# An antibody Fv against an XRE family transcriptional regulator

The starting design is an antibody Fv that sits across several helices and a connecting loop of an XRE family transcriptional regulator from Campylobacterales.

Target sequence: MSERNDNLIKTTCKRLGLTYKQLGELIGLSEGRVKQIAILDNSEISEQVVKSLEMLIKIHKLEAEISEVREFKILLKRLIKTNPIF

Starting design: VH: QVQLQESGPGLVKPSETLSLTCTVSGGSMDYFNGSWIRQPPGKGLEWIGYITADGITIYNPSLKSRVTISVDTSKKQFSLKLSSVTAADTAVYYCARAEFDDSDRMNIIWGQGTMVTVSS VL: QSALTQPASVSGSPGQSITISCTGTSSDVGGFKYVSWYQQHPGKAPKFMIYDNSNRASGVSNRFSGSKSGNTASLTISGLQAEDEADYYCSSRSLFNPYAFGGGTKLTVL

Predicted structure:
């Protein structure tokens, strides 16, 4: 039932809202090569590609966390301007 | 074929929380990326945020302090909560999801949309 | 806020070709690089038309084509038909920024 839907290229694209072209740019592969990998069983995908996908997902999560910190810093700076005891 | 349907109250009072659910049929939730978009009457589209199956969220900065998006993969649902609403939050609310067809072409599947009016 | 600029309206006659522009800025990593286009008829949800600047989504007529040069993306509709009368939105996304929509362009077929 859920056989071809769990290929790591396809699932990563779905998770991040990326096309094959966009994913390829981020991990240093052509769109054509990404399409070729997208039809493999996961056991046939090179460890280098697997690690690249894992790092990309982690980068996405870290960027969401960094955005929270940036917004906090903006709020704190505004509070300092309006109330200098901060 | 994947289909999306928004559900929730069509009328919300000012200062209350708008709460909507998107039900996904015909698709897997294991590797899900889902978005909420809204459109005030007679105006353009505004992206609200998205969520992945593993709970990563990214929100529109202009709404972030009031938005929570959540997912329930077992129910094939993802939800939007928008707190402290005003009349400016009156809009048609859409959910959307990226899919790939059998030829690996990308598509974005949209729900039909649901009108939410913020009024006393 | 989005920096995607579209003309408010364009018009054309049946059978003509028209082009709708979408101008962004390339200030951020992955900013205005991959553009999508949506068509919206009154009272309906948007329809996904073009992605990755020039790829047609499934079921989209080859009368619709997309291109991008520098900071300007273009949607070209050839052989205009009455049913092409709709609102058209561009959008862009990067991994690090939320999706942005243009303000929309109303196409009138005279």
């Amino acid at each position: 039932m859920s056989e071809r839907n769990d290929n790591l290229i396809k699932t990563t694209c779905k998770r991040l809202g990326l096309t094959y072209k966009q994913l390829g740019e981020l991990i240093g592969l052509s769109e054509g090569r990404v399409k070729q990998i997208a039809i493999l069983d996961n056991s046939e995908i090179s460890e280098q590609v697997v690690k690249s996908l894992e790092m990309l997902i982690k980068i996405h999560k870290l960027e969401a966390e960094i955005s929270e910190v940036r917004e906090f810093k903006i709020l704190l700076k505004r509070l300092i301007k309006t109330n200098p005891i901060f | 074929q994947v289909q999306l349907q928004e559900s929730g109250p069509g009328l919300v009072k000012p200062s209350e929380t708008l709460s909507l659910t998107c039900t996904v049929s015909g698709g897997s939730m294991d590797y899900f990326n889902g978005s909420w978009i809204r459109q005030p009457p007679g105006k353009g589209l505004e992206w609200i945020g998205y969520i992945t199956a593993d709970g990563i969220t990214i929100y529109n900065p202009s709404l972030k302090s009031r938005v929570t998006i959540s997912v329930d993969t077992s129910k094939k649902q993802f939800s939007l909560k928008l707190s402290s609403v005003t009349a400016a939050d009156t809009a048609v609310y859409y959910c959307a999801r990226a899919e790939f067809d059998d030829s690996d072409r990308m598509n974005i599947i949209w729900g039909q949309g649901t009108m939410v009016t913020v009024s006393s | 806020q989005s920096a995607l600029t579209q003309p408010a309206s364009v018009s054309g006659s049946p059978g003509q070709s028209i082009t709708i522009s979408c101008t962004g800025t390339s200030s951020d990593v992955g900013g205005f690089k991959y553009v999508s286009w949506y068509q919206q008829h009154p009272g309906k949800a948007p329809k996904f038309m073009i992605y990755d600047n020039s790829n047609r989504a499934s079921g989209v007529s080859n009368r619709f084509s997309g291109s991008k040069s520098g900071n300007t993306a273009s949607l070209t509709i050839s052989g205009l038909q009455a049913e092409d009368e709709a609102d058209y939105y561009c959008s862009s996304r990067s991994l690090f920024n939320p999706y942005a929509f243009g303000g929309g362009t109303k196409l009138t077929v005279l």

Binder residues are marked HC (heavy chain) or LC (light chain) and numbered sequentially along each chain; unmarked residues belong to the target. Both chains meet the loop from Gly17 to Thr19 or its flanks. HC reaches the basic side chains of Lys10 and Arg15, LC covers Lys21, Gln22 and Glu25, and both rest against the helix carrying His60. All structures and outcomes described here are computed predictions, untested by experiment.

## The His60 helix and its surroundings

The first mutant combines HC phenylalanine 32 to leucine, LC tyrosine 51 to phenylalanine and LC phenylalanine 96 to asparagine. The calculation is indifferent, so the starting sequence remains the working design. In CDR-L3, LC Asn96 trades the ring's contacts with Ile59 and Glu63 for one with Lys77. HC Leu32 loses only marginal contacts, and framework residue LC Phe51 still meets Thr19.

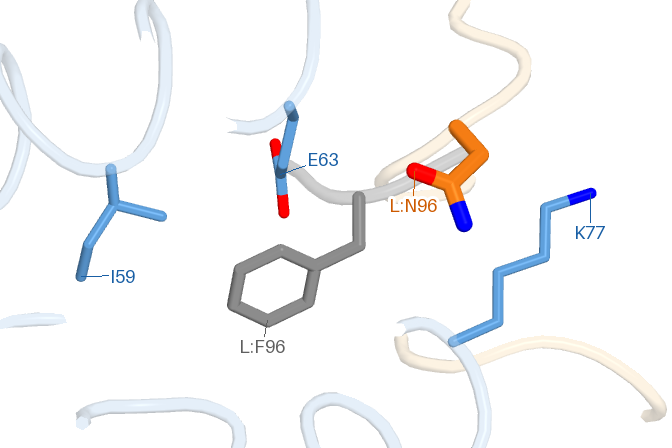
LC phenylalanine 96 (gray) to asparagine (orange), with target Ile59, Glu63 and Lys77 in blue. Throughout, dashed lines are the polar contacts of just the one model drawn; a bond that most other predictions lack is treated as absent in the text.

HC isoleucine 56 to valine, in CDR-H2, is favored by the calculation and enters the working design. Both side chains lie against His60 and Lys61. Valine does so with one carbon fewer, but the contacts do not explain the gain.

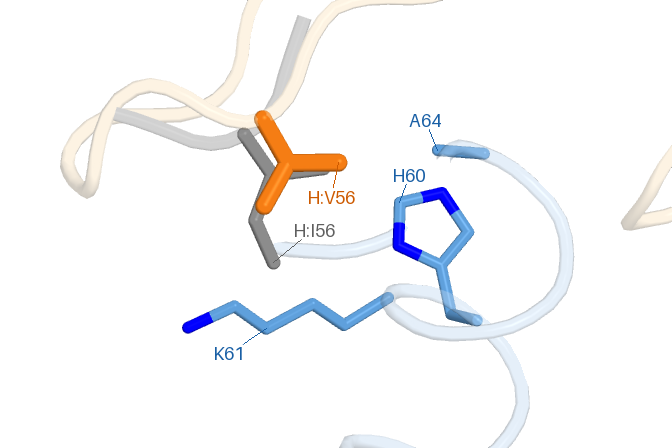
HC isoleucine 56 to valine, beside target His60, Lys61 and Ala64.

Nearby, HC isoleucine 58 to threonine is disfavored and dropped. Isoleucine rests on Ala64, whereas the smaller, polar threonine finds no lasting partner, and LC Phe96 loses Glu63. Reduced packing along this helix is a likely cause.

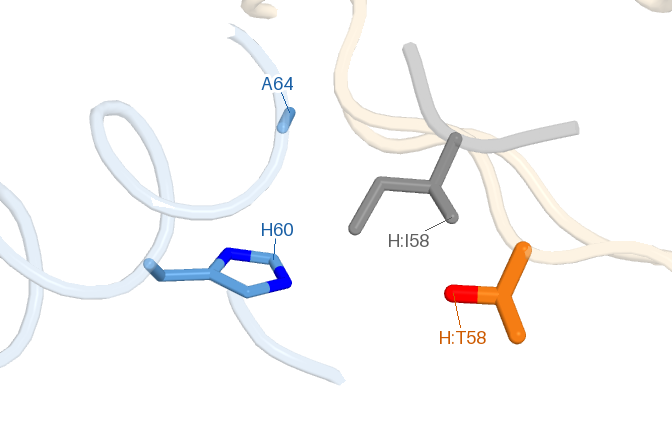
HC isoleucine 58 to threonine, with target His60 and Ala64.

## The Gly17 loop and its flanks

With LC arginine 93 to phenylalanine, in CDR-L3, the model finds the Fv more likely to bind, and the replacement is kept. Arginine hydrogen-bonds to the backbone of Leu16 and Gly17; the ring only grazes these residues, Leu18 and Gln22. Meanwhile HC Met106 gains contact with Leu18, and HC Asn33 shifts a hydrogen bond from the backbone of Arg15 to that of Leu16. The benefit may come from how these neighbors settle, or from removing a charge that is costly to bury.

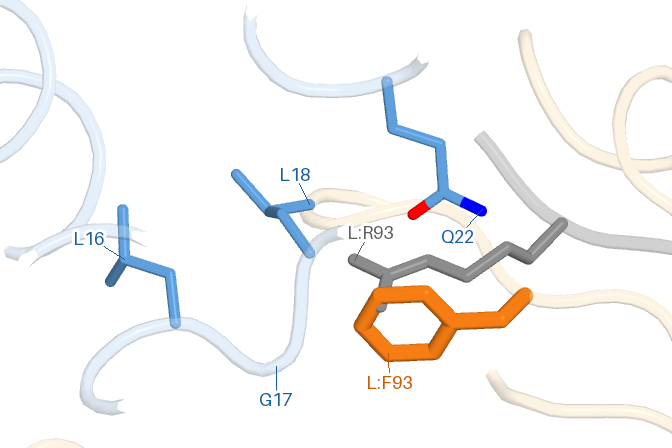
LC arginine 93 to phenylalanine, near target Leu16, Gly17, Leu18 and Gln22.

HC tyrosine 31 to asparagine, HC aspartate 104 to arginine and LC lysine 33 to isoleucine together are strongly disfavored. HC Asn31, in CDR-H1, gains a hydrogen bond to Arg15, but two salt bridges disappear: HC Asp104 (CDR-H3) with Lys10, and LC Lys33 (CDR-L1) with Glu25. Lost charge pairing plausibly matters, though no single replacement can be blamed.

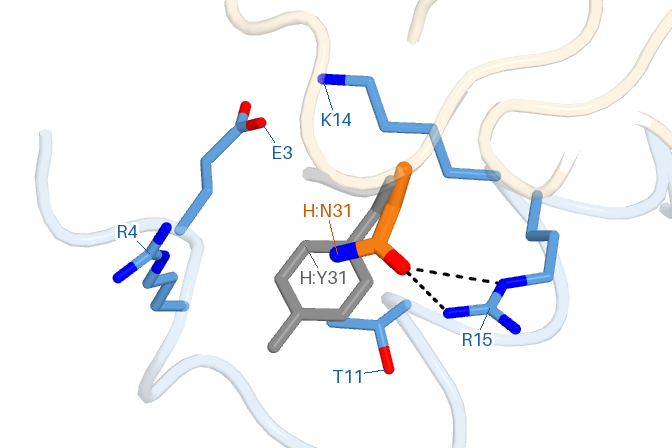
HC tyrosine 31 to asparagine, with target Thr11, Lys14 and Arg15.

A mutant carrying HC asparagine 33 to phenylalanine, HC aspartate 54 to asparagine and LC phenylalanine 96 to proline is far less likely to bind, by the model. In the working design, HC Asn33 bonds to the backbone of Lys14 and Leu16, HC Asp54 pairs with Arg15 and Lys61, and LC Phe96 covers Ile59, His60 and Glu63. The mutant cannot be placed reliably on the target, so disruption of these anchors is only an inference.

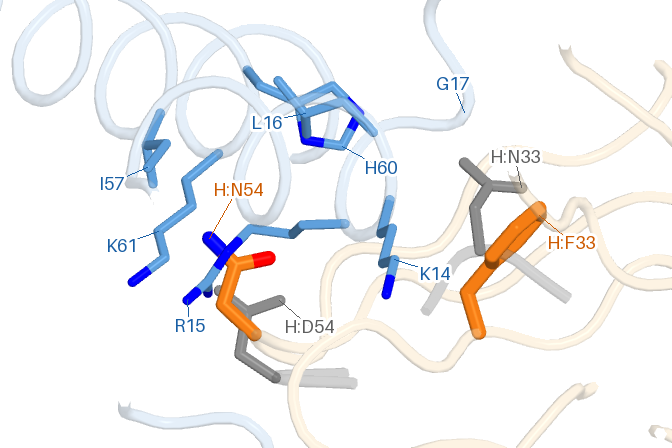
HC asparagine 33 to phenylalanine and aspartate 54 to asparagine, overlaid on the earlier design's pose near target Arg15, Leu16 and Lys61.

## Glu63 and the loop backbone

HC isoleucine 58 to arginine is neither favored nor disfavored, and is not kept. Packing against Ala64 gives way to glancing contacts with His60, Glu63 and Ala64, while LC Phe93 gains Gln22. Although an acid lies nearby, no steady salt bridge forms.

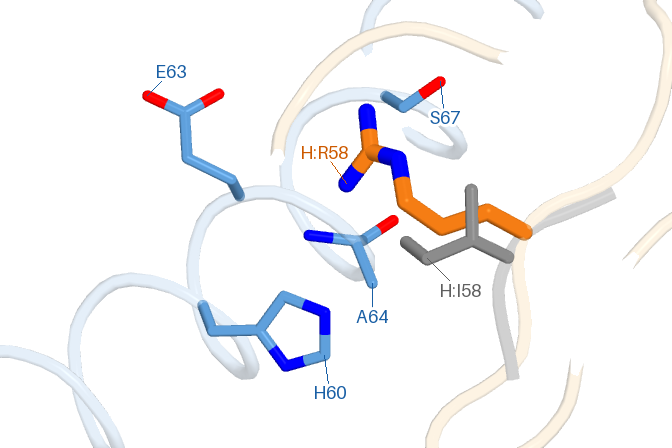
HC isoleucine 58 to arginine, alongside target His60, Glu63 and Ala64.

HC isoleucine 58 to arginine returns with HC asparagine 33 to glutamine and HC aspartate 104 to asparagine. The calculation favors this mutant, which becomes the working design. HC Arg58 now pairs with Glu63, and HC Gln33 keeps the bond to the Leu16 backbone while losing that to Lys14. HC Asn104 gives up the Lys10 salt bridge for hydrogen bonds to the backbone of Leu18 and Tyr20. An amide can donate hydrogen bonds as a carboxylate cannot, which may suit this exposed backbone, but the credit belongs to the combination.

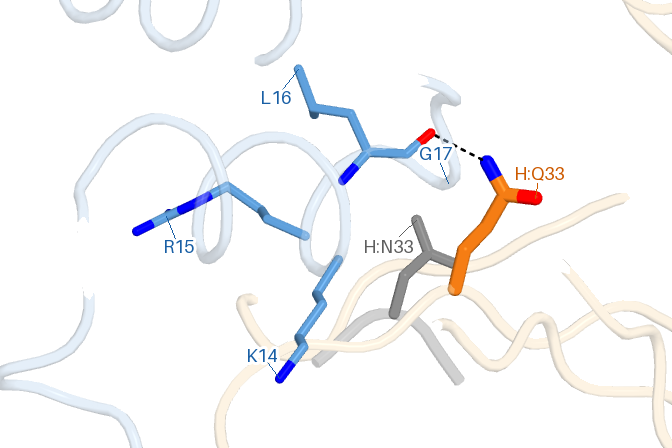
HC asparagine 33 to glutamine, against target Lys14 through Gly17.

Reverting HC arginine 58 to isoleucine while changing LC lysine 33 to serine makes binding less likely in the model. HC Ile58 returns to Ala64 and LC Ser33 has no stable partner, so the salt bridges to Glu63 and Glu25 are gone. HC Asp102 also loses its hold on Lys10. Any of these losses could contribute.

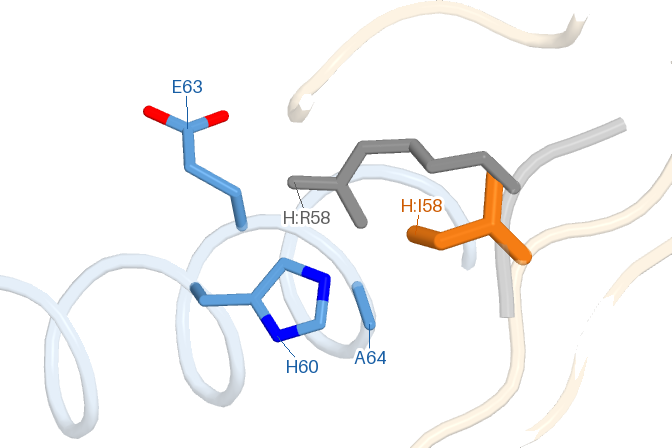
HC arginine 58 to isoleucine, with target His60, Glu63 and Ala64.

## Heavy-chain rings around Arg15

HC phenylalanine 32 to tyrosine, in CDR-H1, is disfavored by the calculation. Either ring merely brushes Lys14 and Arg15, so direct contacts offer no explanation. HC Ser28 and HC Tyr31 lose touch with Glu3, suggesting that the added hydroxyl acts indirectly.

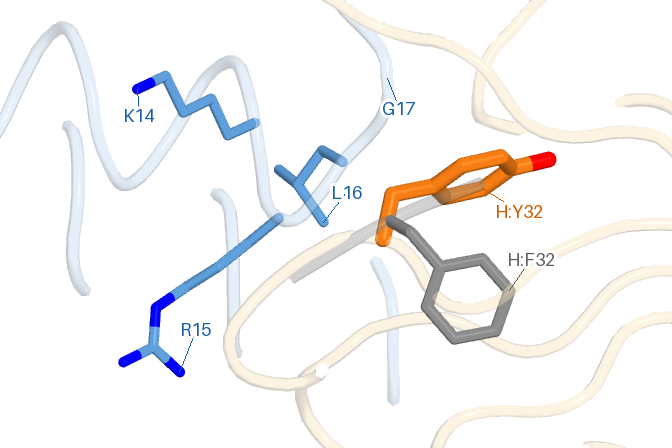
HC phenylalanine 32 to tyrosine, near target Lys14 and Arg15.

The calculation strongly disfavors HC tyrosine 50 to glycine paired with HC threonine 52 to isoleucine, both in CDR-H2. HC Tyr50 lies against His60 and hydrogen-bonds to it; glycine does neither. HC Ile52 meets His60 more fully than threonine does, but probably cannot fill the space of an entire ring.

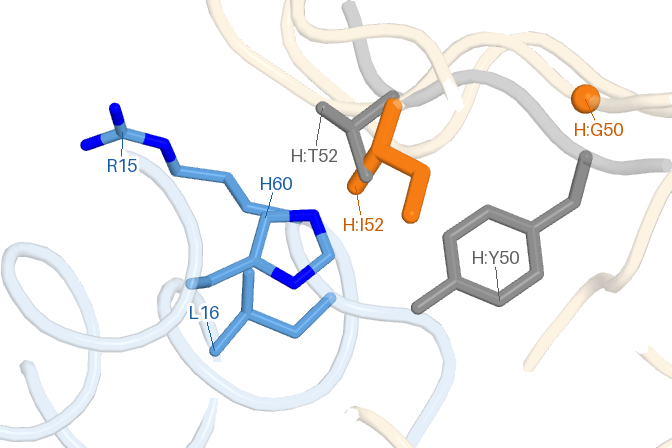
HC tyrosine 50 to glycine and threonine 52 to isoleucine, with target Arg15, Leu16 and His60.

HC tyrosine 31 to asparagine, HC arginine 58 to lysine and HC phenylalanine 100 to tryptophan give a mutant that the model finds less likely to bind. HC Lys58 preserves the Glu63 salt bridge, and HC Asn31 bonds to Arg15 but covers less of the target than tyrosine. In CDR-H3, HC Trp100 gains Cys13 and loses Thr19, while its neighbors HC Asp102 and HC Asn104 release Lys10 and the Leu18 backbone, respectively.

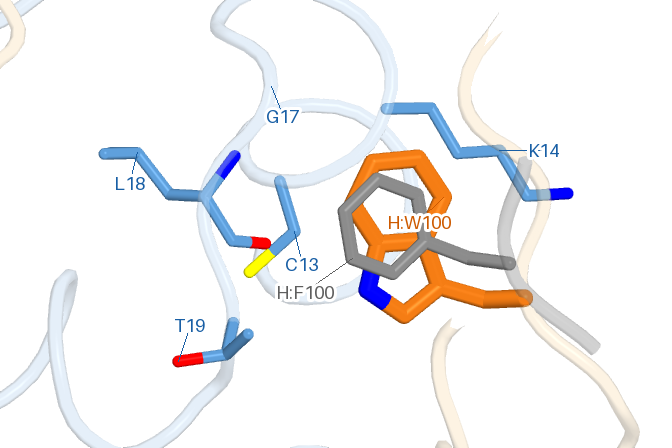
HC phenylalanine 100 to tryptophan in the triple mutant, with target Cys13, Lys14 and Gly17 through Thr19.

## Around Thr19

LC aspartate 52 to threonine, in CDR-L2, is disfavored. Aspartate hydrogen-bonds to Thr19 and Gln22, whereas threonine only skims Thr19 and Lys21. Its single hydroxyl apparently lacks the reach and geometry of the carboxylate's two oxygens.

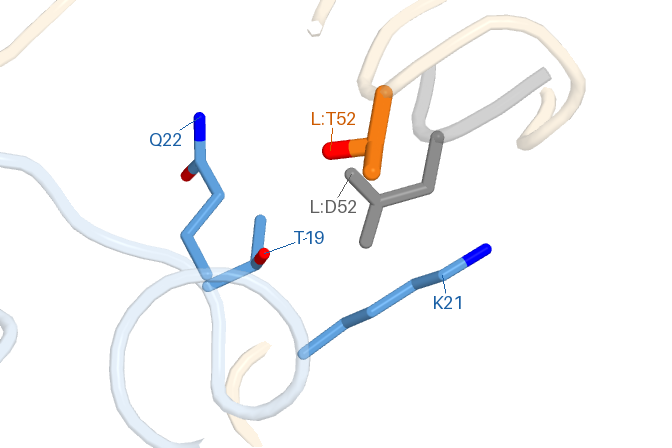
LC aspartate 52 to threonine, beside target Thr19, Lys21 and Gln22.

On its own, HC phenylalanine 100 to tryptophan lowers the modelled likelihood of binding. The larger ring reaches Cys13 but leaves Leu18 and Thr19, and the neighboring bonds to Lys10 and the Leu18 backbone vanish again. This recurrence suggests that the indole displaces CDR-H3, and could account for the earlier triple mutant's result.

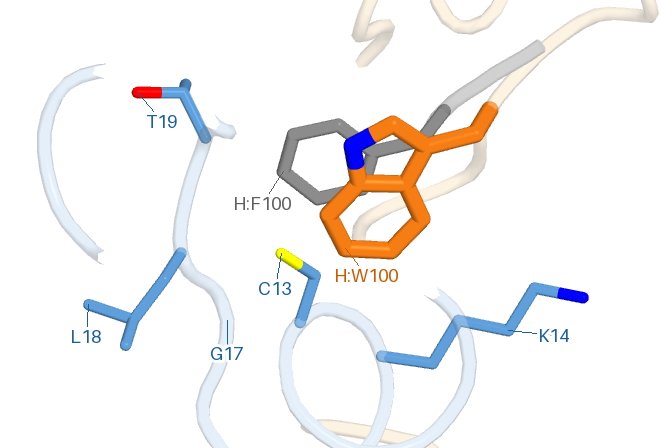
HC phenylalanine 100 to tryptophan alone, with target Cys13, Lys14 and Gly17 through Thr19.

## The light-chain loops and the heavy-chain rim

LC proline 98 to valine, in CDR-L3, leaves binding about as likely by the model, and proline stays. Neither residue engages the target steadily. HC Gln33 loses packing against Leu16 and HC Asp102 loses its Lys10 salt bridge, so that bridge alone seems not to be decisive.

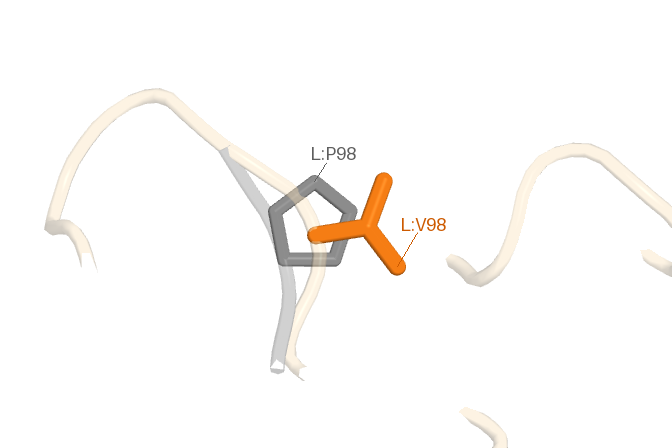
LC proline 98 to valine, with no target residue close enough to draw.

HC tyrosine 31 to isoleucine with LC phenylalanine 93 to histidine is strongly disfavored by the calculation. HC Ile31 retains Thr11, Lys14 and Arg15 but not Glu3 or Arg4. The more polar LC His93 leaves Leu18 and scarcely reaches Gln22. Packing thins at both sites, and their shares of the penalty cannot be separated.

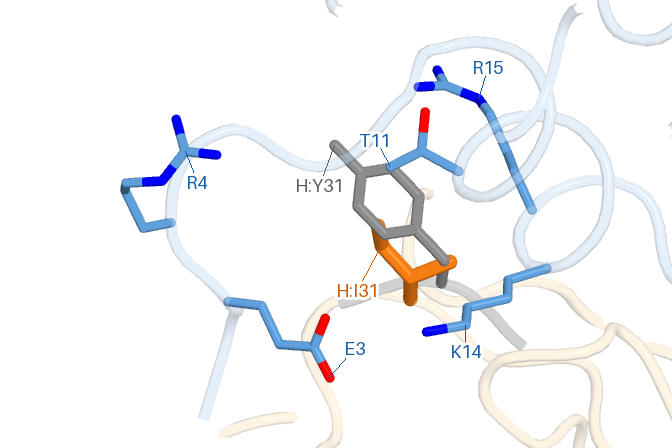
HC tyrosine 31 to isoleucine, with target Glu3, Arg4, Thr11, Lys14 and Arg15.

After LC tyrosine 34 to aspartate, in CDR-L1, the model finds binding far less likely. Tyrosine spans Lys21, Gln22 and Glu25 and hydrogen-bonds to the last. Aspartate pairs with Lys21 but puts a negative charge beside Glu25; LC Lys33 also loses its salt bridge, and LC Asp52 its bond to Gln22. Repulsion and a broken network appear to outweigh the new ion pair.

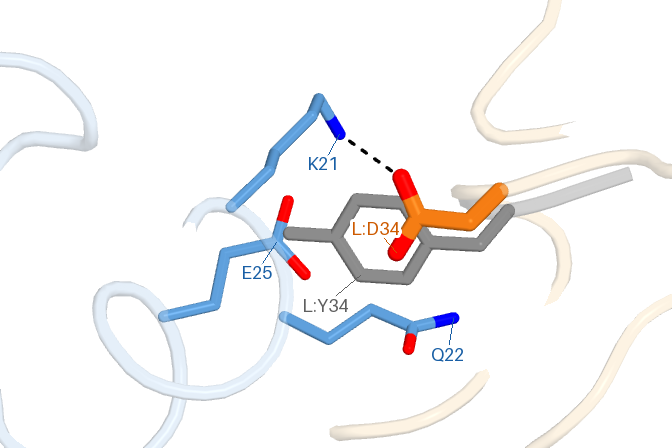
LC tyrosine 34 to aspartate, facing target Lys21, Gln22 and Glu25.

HC tyrosine 31 to aspartate together with HC arginine 58 to tyrosine is favored, and both replacements are kept. HC Asp31 gives up Glu3 and Arg4 but stays against Thr11, Lys14 and Arg15, adding a salt bridge to Arg15. HC Tyr58 exchanges the Glu63 salt bridge for packing along His60, Glu63 and Ala64, with hydrogen bonds to the backbone of His60 and Ala64. HC Thr52 settles against Arg15, Leu16 and His60, while HC Tyr50 keeps only its hydrogen bond to His60. Matched charge, broader helix coverage or both may explain the gain.

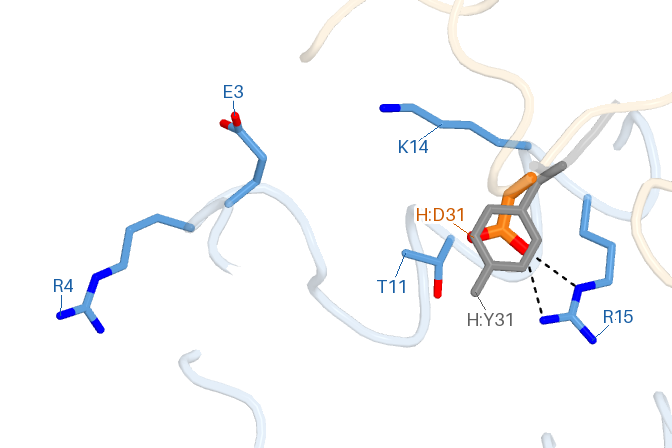
HC tyrosine 31 to aspartate, with target Thr11, Lys14 and Arg15.

## The interface as a whole

This working design is the best overall and, by the model, far more likely to bind than the start. It carries Asp31, Gln33, Val56, Tyr58 and Asn104 in HC, and Phe93 in LC.

Final design: VH: QVQLQESGPGLVKPSETLSLTCTVSGGSMDDFQGSWIRQPPGKGLEWIGYITADGVTYYNPSLKSRVTISVDTSKKQFSLKLSSVTAADTAVYYCARAEFDDSNRMNIIWGQGTMVTVSS VL: QSALTQPASVSGSPGQSITISCTGTSSDVGGFKYVSWYQQHPGKAPKFMIYDNSNRASGVSNRFSGSKSGNTASLTISGLQAEDEADYYCSSFSLFNPYAFGGGTKLTVL

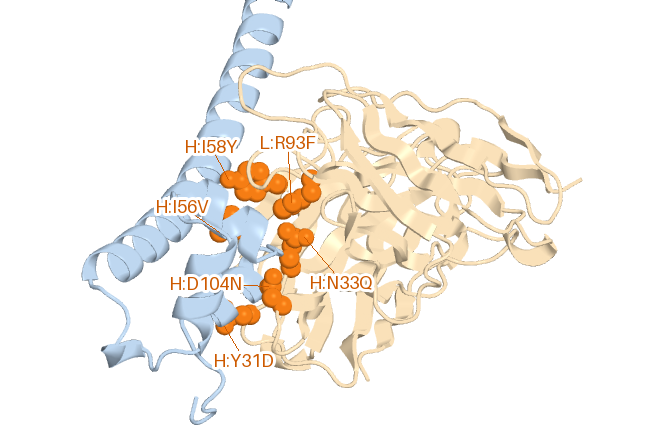
The final complex, with the target pale blue, the binder pale orange and side chains that differ from the start as orange spheres.

Around the Gly17 loop, the predictions favor amides that bond to the target backbone, at HC 33 and 104, and phenylalanines at HC 100 and LC 93. Along the His60 helix they favor a compact valine at HC 56 and hydrogen-bonding tyrosines at HC 50 and 58. Acids at HC 31 and 54 complement Arg15, LC Asp52 holds Thr19 and Gln22, and LC Lys33 and LC Tyr34 hold Glu25. The support for HC Val56, HC Phe100, LC Tyr34, LC Asp52 and LC Phe93 is firmest, because single replacements isolate them; the other preferences rest on combinations.

The predictions argue against an acid beside Glu25, extra bulk at HC 100, a hydroxyl on HC Phe32, and threonine at HC 58 or LC 52. They also disfavor combinations that remove several anchors at once, and a new salt bridge that costs the surrounding packing and hydrogen bonds.